# Fitting a helical minibinder to FliE

A helical protein surface poses a mixed chemical problem. Its oily side chains favor burial, while its charged and polar ones give up water readily only when offered another partner. A binder has to accommodate both. The target here is FliE, a flagellar hook-basal body protein from Burkholderiales, and the binder has 88 residues.

Target sequence: MIDAIAGISSLTETLTAAQASATGAPNGAAFLATLEREFAKVNTDVTAAETSLQQLASGEPVELHSVMITLEQARIGVQTMIQVRNRMVEAYQDLTRMQI

Starting binder: DLERRIKLFPKVVRVSLRRRFRNFKALLLEAIKKFMKKHHHHDHDHDHDEDEEAEEEFDALEEIAYELLDELEEGLEAVAEFLEEEAQ

Modelled complex:
């Protein structure tokens, strides 16, 4: 009976560690690095969009559909960052509810 | 180390996105003004199909740009709120 209780506690600790590793709800370093990468990508995409808008504002002969594509790519990048954040929030909330 | 980085990331996001938001909005407003001047100054004849197509394309561009502005602001709040709650 004591061995069963110790086994249950060990399994709980193992499951908690496995969930943090296996679910892609990584140790916080991997989570933060992923989010930082998506944020850096957003900055790159927004920079391209800003360049396109600056060309348009300067009166340069820029095709409007090219500017729209650049803006859409930046928009998709922002949406992707938000989705990554939402996935991490869901994973983190699940871990918190299981209690550690 | 890790918990410190989690607490700092919302501040980095807020500063960066607020700066990008202001800069992007200013560029968008400049582009709108330039487009309106171009089409109003060329308004010797309202019957140009080219002008109508350009206005439709610019309206679509403006809509996408405002959606990007809204999504940048939303991204700032969503990421910052999550990490601030974790820091609490």
């Amino acid at each position: 009976m004591i061995d069963a209780i110790a086994g249950i506690s060990s399994l709980t600790e193992t499951l908690t560690a496995a969930q943090a590793s296996a679910t892609g709800a990584p140790n916080g370093a991997a989570f933060l690095a992923t989010l930082e990468r998506e944020f850096a990508k957003v900055n790159t995409d927004v920079t391209a969009a800003e360049t396109s808008l600056q060309q348009l504002a300067s009166g340069e002969p820029v095709e409007l559909h090219s500017v729209m594509i650049t803006l859409e790519q930046a928009r998709i990048g922002v949406q992707t960052m938000i989705q990554v954040r939402n996935r991490m929030v869901e994973a983190y909330q699940d871990l918190t509810r299981m209690q550690i | 180390d890790l918990e410190r980085r989690i607490k700092l990331f919302p501040k980095v996001v807020r500063v960066s996105l607020r700066r990008r938001f202001r800069n992007f909005k200013a560029l968008l407003l400049e582009a709108i003004k330039k487009f309106m001047k171009k089409h109003h100054h060329h308004d010797h004849d309202h019957d140009h199909d080219e002008d109508e197509e350009a206005e439709e394309e610019f309206d679509a561009l403006e809509e996408i740009a405002y959606e990007l502005l809204d999504e940048l602001e939303e991204g700032l709040e969503a990421v910052a709120e999550f990490l601030e709650e974790e820091a609490q």

All structures and binding effects here are computed rather than measured, and could be mistaken. The starting binder has no reliably predicted placement on FliE. Each mutant is built from the best design so far and compared with it, and every change is to the binder.

## L27W + E30R + F82L + E86M

Would these changes be a predicted gain or loss for binding? A loss. Neither this mutant nor the starting binder docks convincingly, so the comparison is uncertain and no contacts explain it.

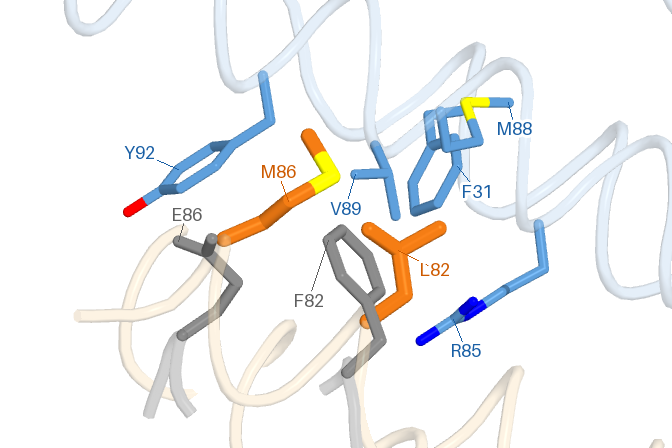
F82L and E86M with target Arg85, Met88, Val89 and Tyr92, showing old side chains in gray, new ones in orange and target residues in blue. Here and below, any dashes link polar atoms that lie close in one sampled model; only those that persist from model to model count as bonds in the text.

## I6Y + E57F + E67W + L68Q

What consequence does this set have for predicted binding? Essentially none. Despite the added aromatic rings, the binder still finds no dependable position.

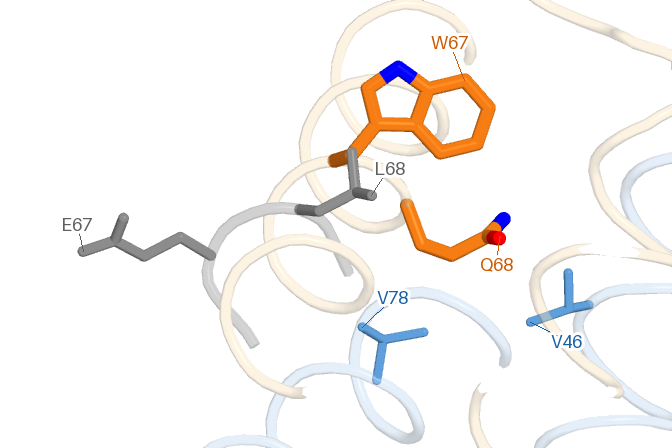
L68Q and E67W with target Val46 and Val78, the old binder laid onto the new pose.

## V13A + A54S + L61I + L68S

Are these changes expected to hurt binding? No, they are about neutral. With the placement still unresolved, this says little about what these positions need.

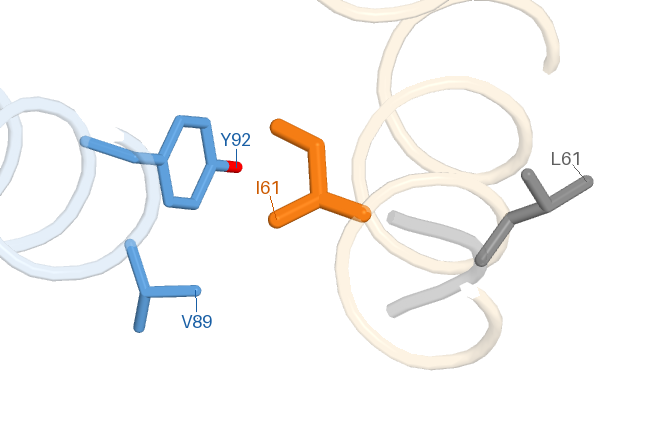
L61I with target Val89 and Tyr92, the old binder laid onto the new pose.

## F58W + E71D + L72E

True or false: this mutant alters predicted binding very little. False; it deteriorates, though again without a trustworthy pose to explain why. The starting binder remains the best design so far.

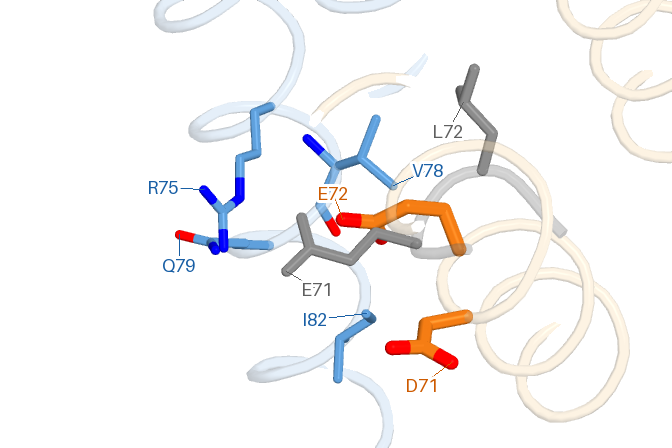
E71D and L72E with target Arg75, Val78, Gln79 and Ile82, the old binder laid onto the new pose.

## L8A + R20H + E71D

Is this mutant predicted to outperform the best design so far? Yes, by a wide margin, and a credible complex appears. On the binder's first helix, His20 hydrogen-bonds to target Asn43 and Glu50 and rests against Val46. On the second, Asp71 forms a salt bridge with target Arg75, hydrogen-bonds to Gln79 and touches Val78. Binder Ala8 makes no lasting contact.

Histidine can both donate and accept hydrogen bonds, which may suit this polar patch. No single change can take the credit, and E71D was also in the previous, losing mutant. All three are carried forward.

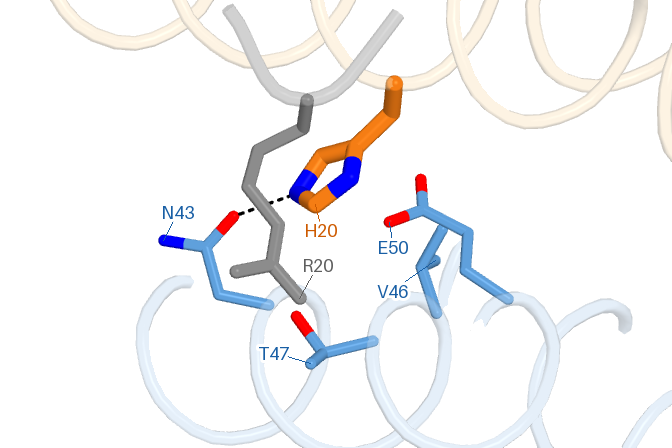
R20H with target Asn43, Val46, Thr47 and Glu50.

## R5A + E57V + L61F + D71Q

Would these changes be expected to mature affinity? No, they erode it sharply, and the binder shifts. Binder Ala5 loses arginine's salt bridge to target Glu36, and binder Gln71 loses aspartate's to target Arg75. Binder Val57 cannot keep the hydrogen bond to the backbone of target His65, while binder Phe61 trades target Leu64 for Leu53. Removing charge pairs on both helices plausibly loosens the fit.

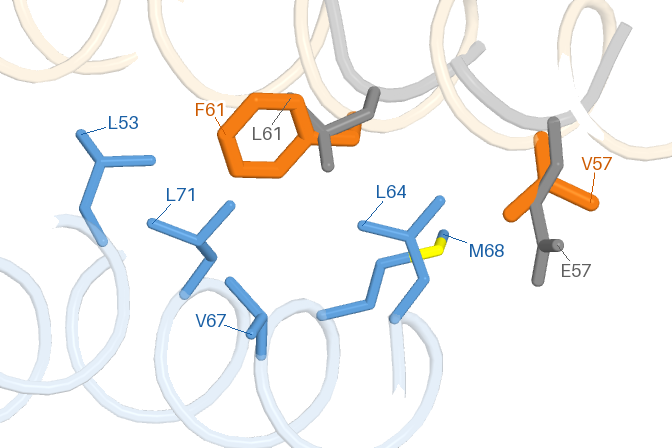
L61F and E57V with target Leu53, Leu64, Val67, Met68 and Leu71, the old binder laid onto the new pose.

## E57F + F58W + I64Y + L68E

Is this set a gain or a loss in modelled binding? A large loss, with a different pose. Binder Phe57 and Trp58 leave the area around target Leu64 for Met88 and Val89. Binder Ile64 had nestled against target Met68, Leu71 and Glu72, and binder Leu68 against target Ala74 and Arg75; neither replacement holds a contact. Extra bulk and a new charge probably fit this largely oily stretch poorly.

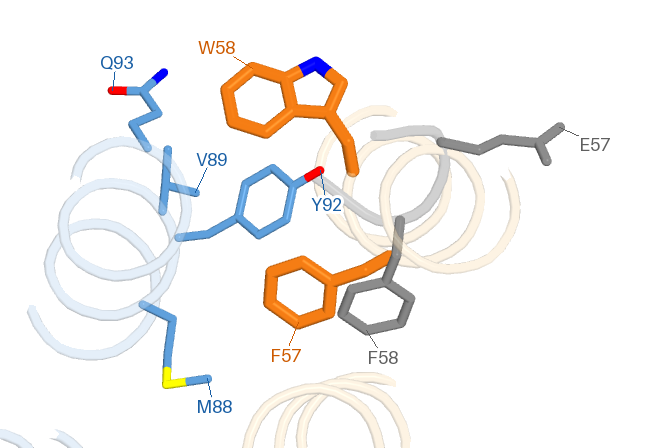
E57F and F58W with target Met88, Val89, Tyr92 and Gln93, the old binder laid onto the new pose.

## F24L + K34E + L68A

What do these changes do to predicted binding? It becomes much weaker. Binder Phe24 reached target Leu53 and Leu71, whereas leucine keeps Glu50 and settles against Val46 and Ala49. Binder Ala68 only grazes the target where leucine lay against Ala74 and Arg75. Binder Glu34 retains target Ala57 and adds Gly59. Thinner packing in the middle of the interface is a likely cost.

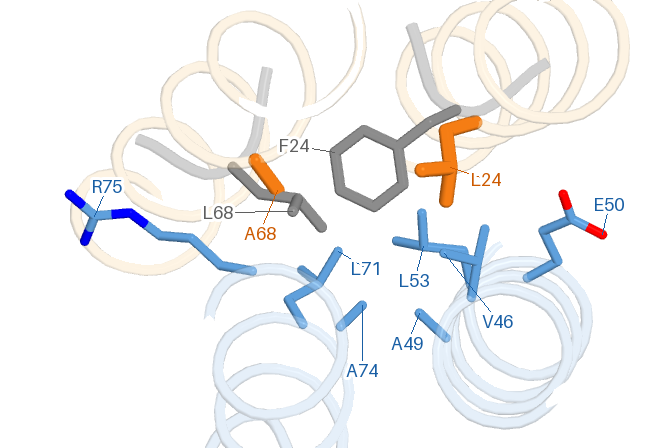
F24L and L68A with target Glu50, Leu53, Leu71, Ala74 and Arg75.

## L2R + F24E + A78I + F82Y

Does this combination hurt predicted binding? Yes, severely, and no reliable pose survives. Binder Leu2 had covered target Gly28 and Ala29, binder Ala78 had met target Arg85, and binder Phe82 had met target Met88 and Val89. F24E is one suspect, since it would put a negative charge beside target Glu50 and among leucines.

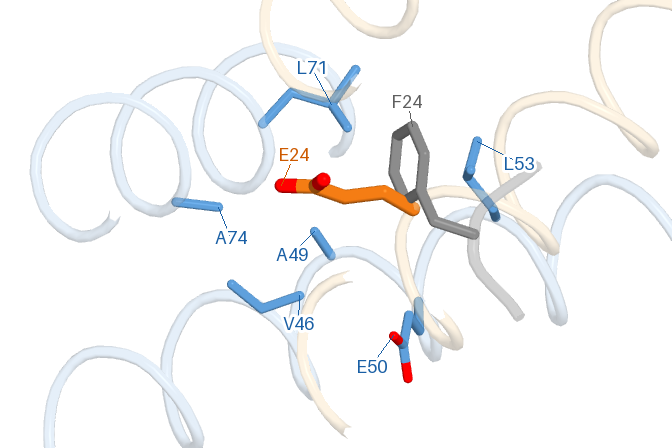
F24E with target Glu50, Leu53 and Leu71, the mutant laid onto the earlier design's pose.

## K34Q + G75L + A78T + E86M

True or false: these changes leave modelled binding much as it is. False; it improves. Binder Gly75 scarcely reached target Ile82, but leucine lies against Val78, Met81 and Ile82. Binder Thr78 adds a hydrogen bond to target Arg85. Binder Gln34 keeps lysine's contact with target Ala57, and binder Met86 just brushes target Tyr92.

Covering an oily patch and partnering a polar neighbor could both help, though neither is tested alone. All four changes are kept in the new best design so far.

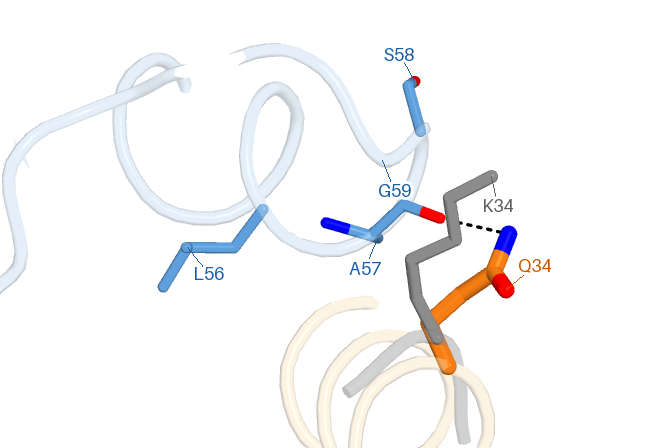
K34Q with target Leu56, Ala57, Ser58 and Gly59.

## V13I + M36R + D71E

Should this mutant outperform the best design so far? No, they are predicted to perform alike. Binder Glu71 keeps the salt bridge to target Arg75 and the hydrogen bond to Gln79, suggesting that either acid serves. Binder Ile13 adds target Leu35 to its contact with Phe39, and binder position 36 stays off the interface. The changes are not kept.

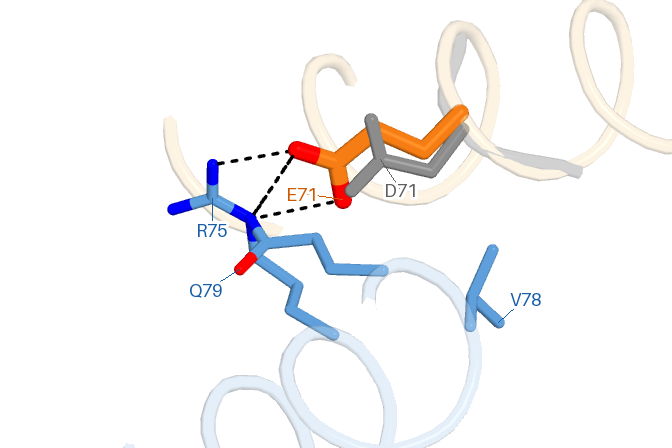
D71E with target Arg75, Val78 and Gln79.

## F9M + A60Y + L61H + I64M

Would this set count as affinity-maturing in the predictions? No, it erodes affinity greatly. Binder Met9 loses phenylalanine's contacts with target Leu32 and Phe39. Binder His61 gives up target Leu56, Val67 and Leu71, a cluster presumably better suited to leucine. Binder Tyr60 leans more fully on target Met68, and binder Met64 keeps isoleucine's partners, but the mutant still falls short.

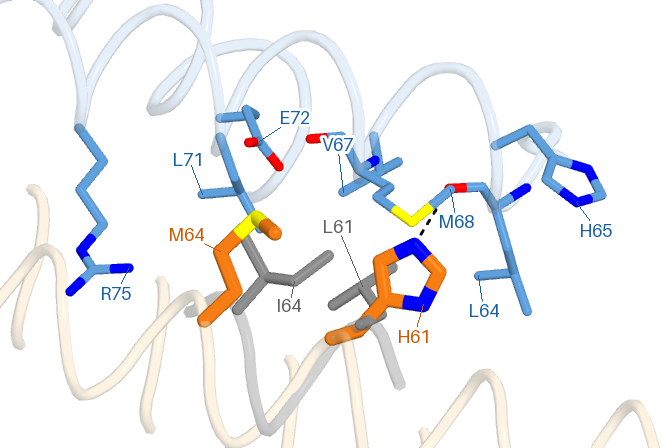
L61H and I64M with target Leu64, Val67, Met68, Leu71 and Glu72.

## F9L + L68M + L75S

Would predicted binding gain or lose from these changes? It loses heavily. None of the new side chains stays in contact with FliE. Binder Leu9 leaves the patch around target Phe39, binder Met68 leaves target Ala74 and Arg75, and binder Ser75 leaves target Val78, Met81 and Ile82. Leucine and methionine are still oily, so shape appears to matter too.

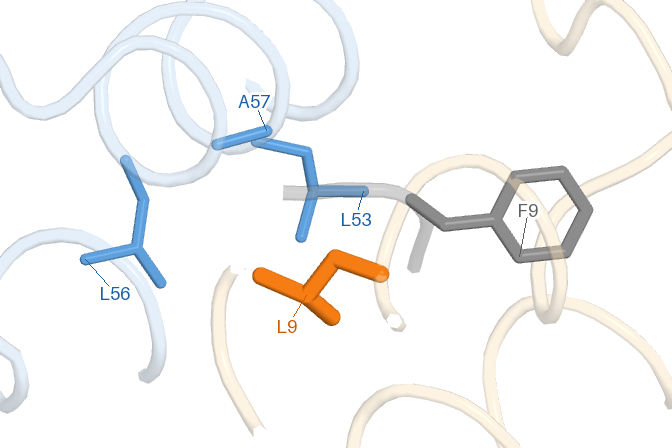
F9L with target Leu53, Leu56 and Ala57, the old binder laid onto the new pose.

## F9Y + L17H + A60V + E74D

What follows from these changes for computed binding? It becomes far weaker. Binder Tyr9 keeps target Glu36 but loses Leu32, Leu35 and Phe39, perhaps because its hydroxyl is awkward to bury. Binder Ser16 also loses its hydrogen bond to target Asn43. Binder His17 still meets target Phe39, binder Val60 presses on target Met68, and the shorter binder Asp74 hardly reaches target Ile82.

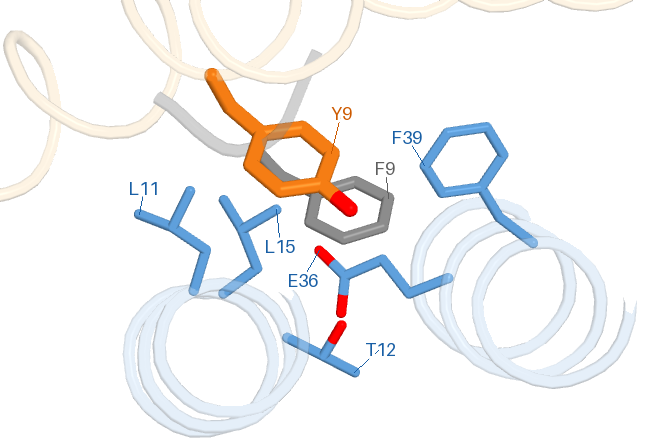
F9Y with target Leu11, Thr12, Leu15, Glu36 and Phe39, the old binder laid onto the new pose.

## F24M + L28V + E67Q

Is binding expected to suffer in this mutant? No, it is essentially unchanged. Binder Met24 trades target Leu71 for Ala49 but keeps Glu50 and Leu53, which leucine at this position did not reach. A ring therefore seems optional. Binder Gln67 replaces a salt bridge to target Arg75 with a hydrogen bond, and binder position 28 still only skims target Leu53. The best design so far stands.

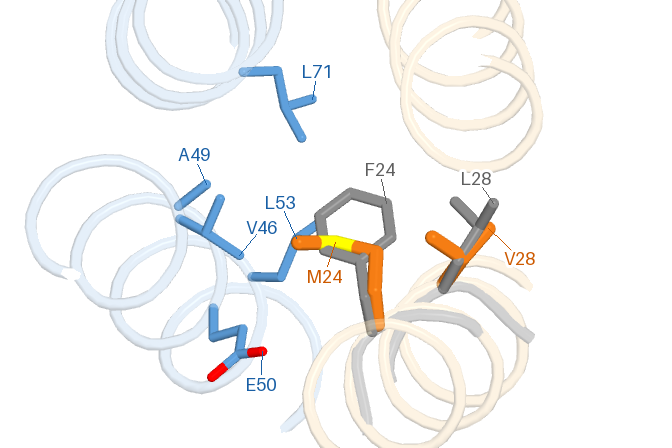
F24M and L28V with target Ala49, Glu50, Leu53 and Leu71.

## N23R + E30A + Q34R + A65L

True or false: this set makes little difference to predicted binding. False; it deteriorates badly. Binder Arg23 lies against target Glu50 without a salt bridge, and binder Arg34 extends from target Ala57 to Ser58 and Gly59. Binder positions 30 and 65 remain marginal. Elsewhere, binder Glu57 loses its hydrogen bond to target His65 and binder Leu61 loses target Leu64. The local contacts do not explain so large a drop.

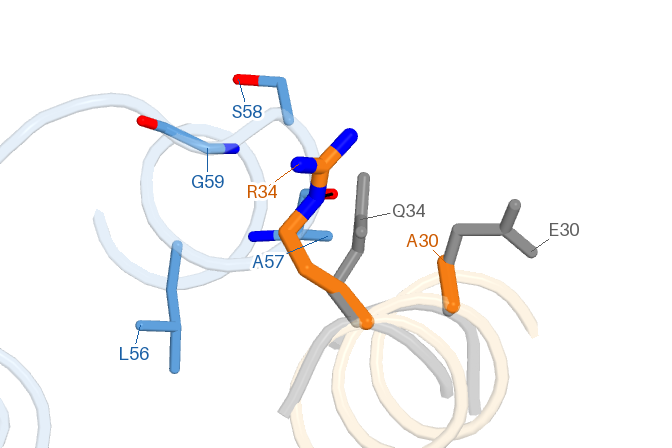
Q34R and E30A with target Leu56, Ala57, Ser58 and Gly59.

## R5L + Q34S + E57W + D71H

Does this mutant beat the best design so far in predicted binding? No, it underperforms. Binder Leu5 and His71 forfeit the salt bridges to target Glu36 and Arg75, and the hydrogen bond to target Gln79 goes too. Binder Trp57 spreads over target Leu64, His65 and Met68 but loses glutamate's hydrogen bond. Binder Ser34 gains one to the backbone of target Ala57. The new contacts apparently do not make up for the lost polar pairs.

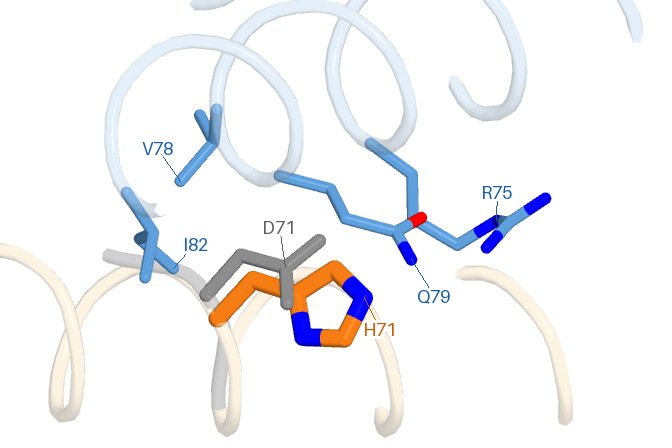
D71H with target Arg75, Val78, Gln79 and Ile82.

## The best design overall

The best design carries L8A + R20H + E71D together with K34Q + G75L + A78T + E86M. It is predicted to bind far better than the starting binder, through a confidently modelled interface.

Final binder: DLERRIKAFPKVVRVSLRRHFRNFKALLLEAIKQFMKKHHHHDHDHDHDEDEEAEEEFDALEEIAYELLDDLEELLETVAEFLEEMAQ

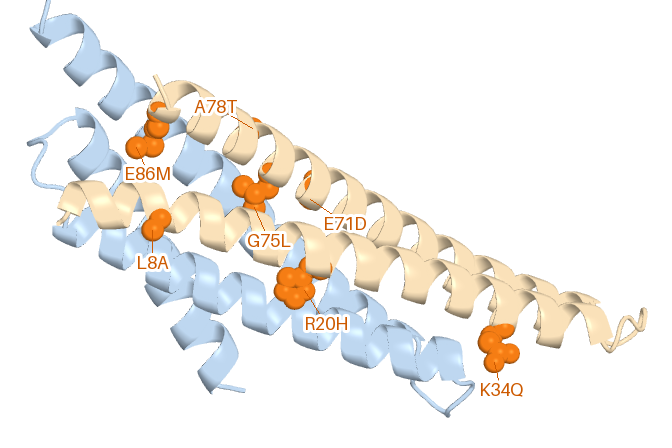
The whole final complex, with the target in pale blue, the binder in pale orange and side chains that differ from the start as orange spheres.

## What FliE wants from a binder

The predictions favor two helices with well-fitted oily side chains and polar partners between them. Because the changes came in groups, each preference is an inference.

On the binder's first helix, the favored residues are Phe9 against target Leu32, Leu35 and Phe39, and phenylalanine or methionine at position 24 against target Leu53. Binder Arg5 pairs with target Glu36, and binder His20 links target Asn43 and Glu50.

On the second helix, binder Leu61 and Ile64 cover the patch around target Met68 and Leu71. Binder Leu68 rests on target Ala74 and Arg75, and binder Leu75 covers target Val78, Met81 and Ile82. Binder position 71 favors either acid facing target Arg75 and Gln79, while binder Glu57 and Thr78 offer hydrogen bonds to target His65 and Arg85.

The predictions argue against replacing binder Phe9 or Leu68 even with similar residues, putting polar or charged groups at binder positions 24, 61 and 75, and giving up the salt bridges at binder positions 5 and 71.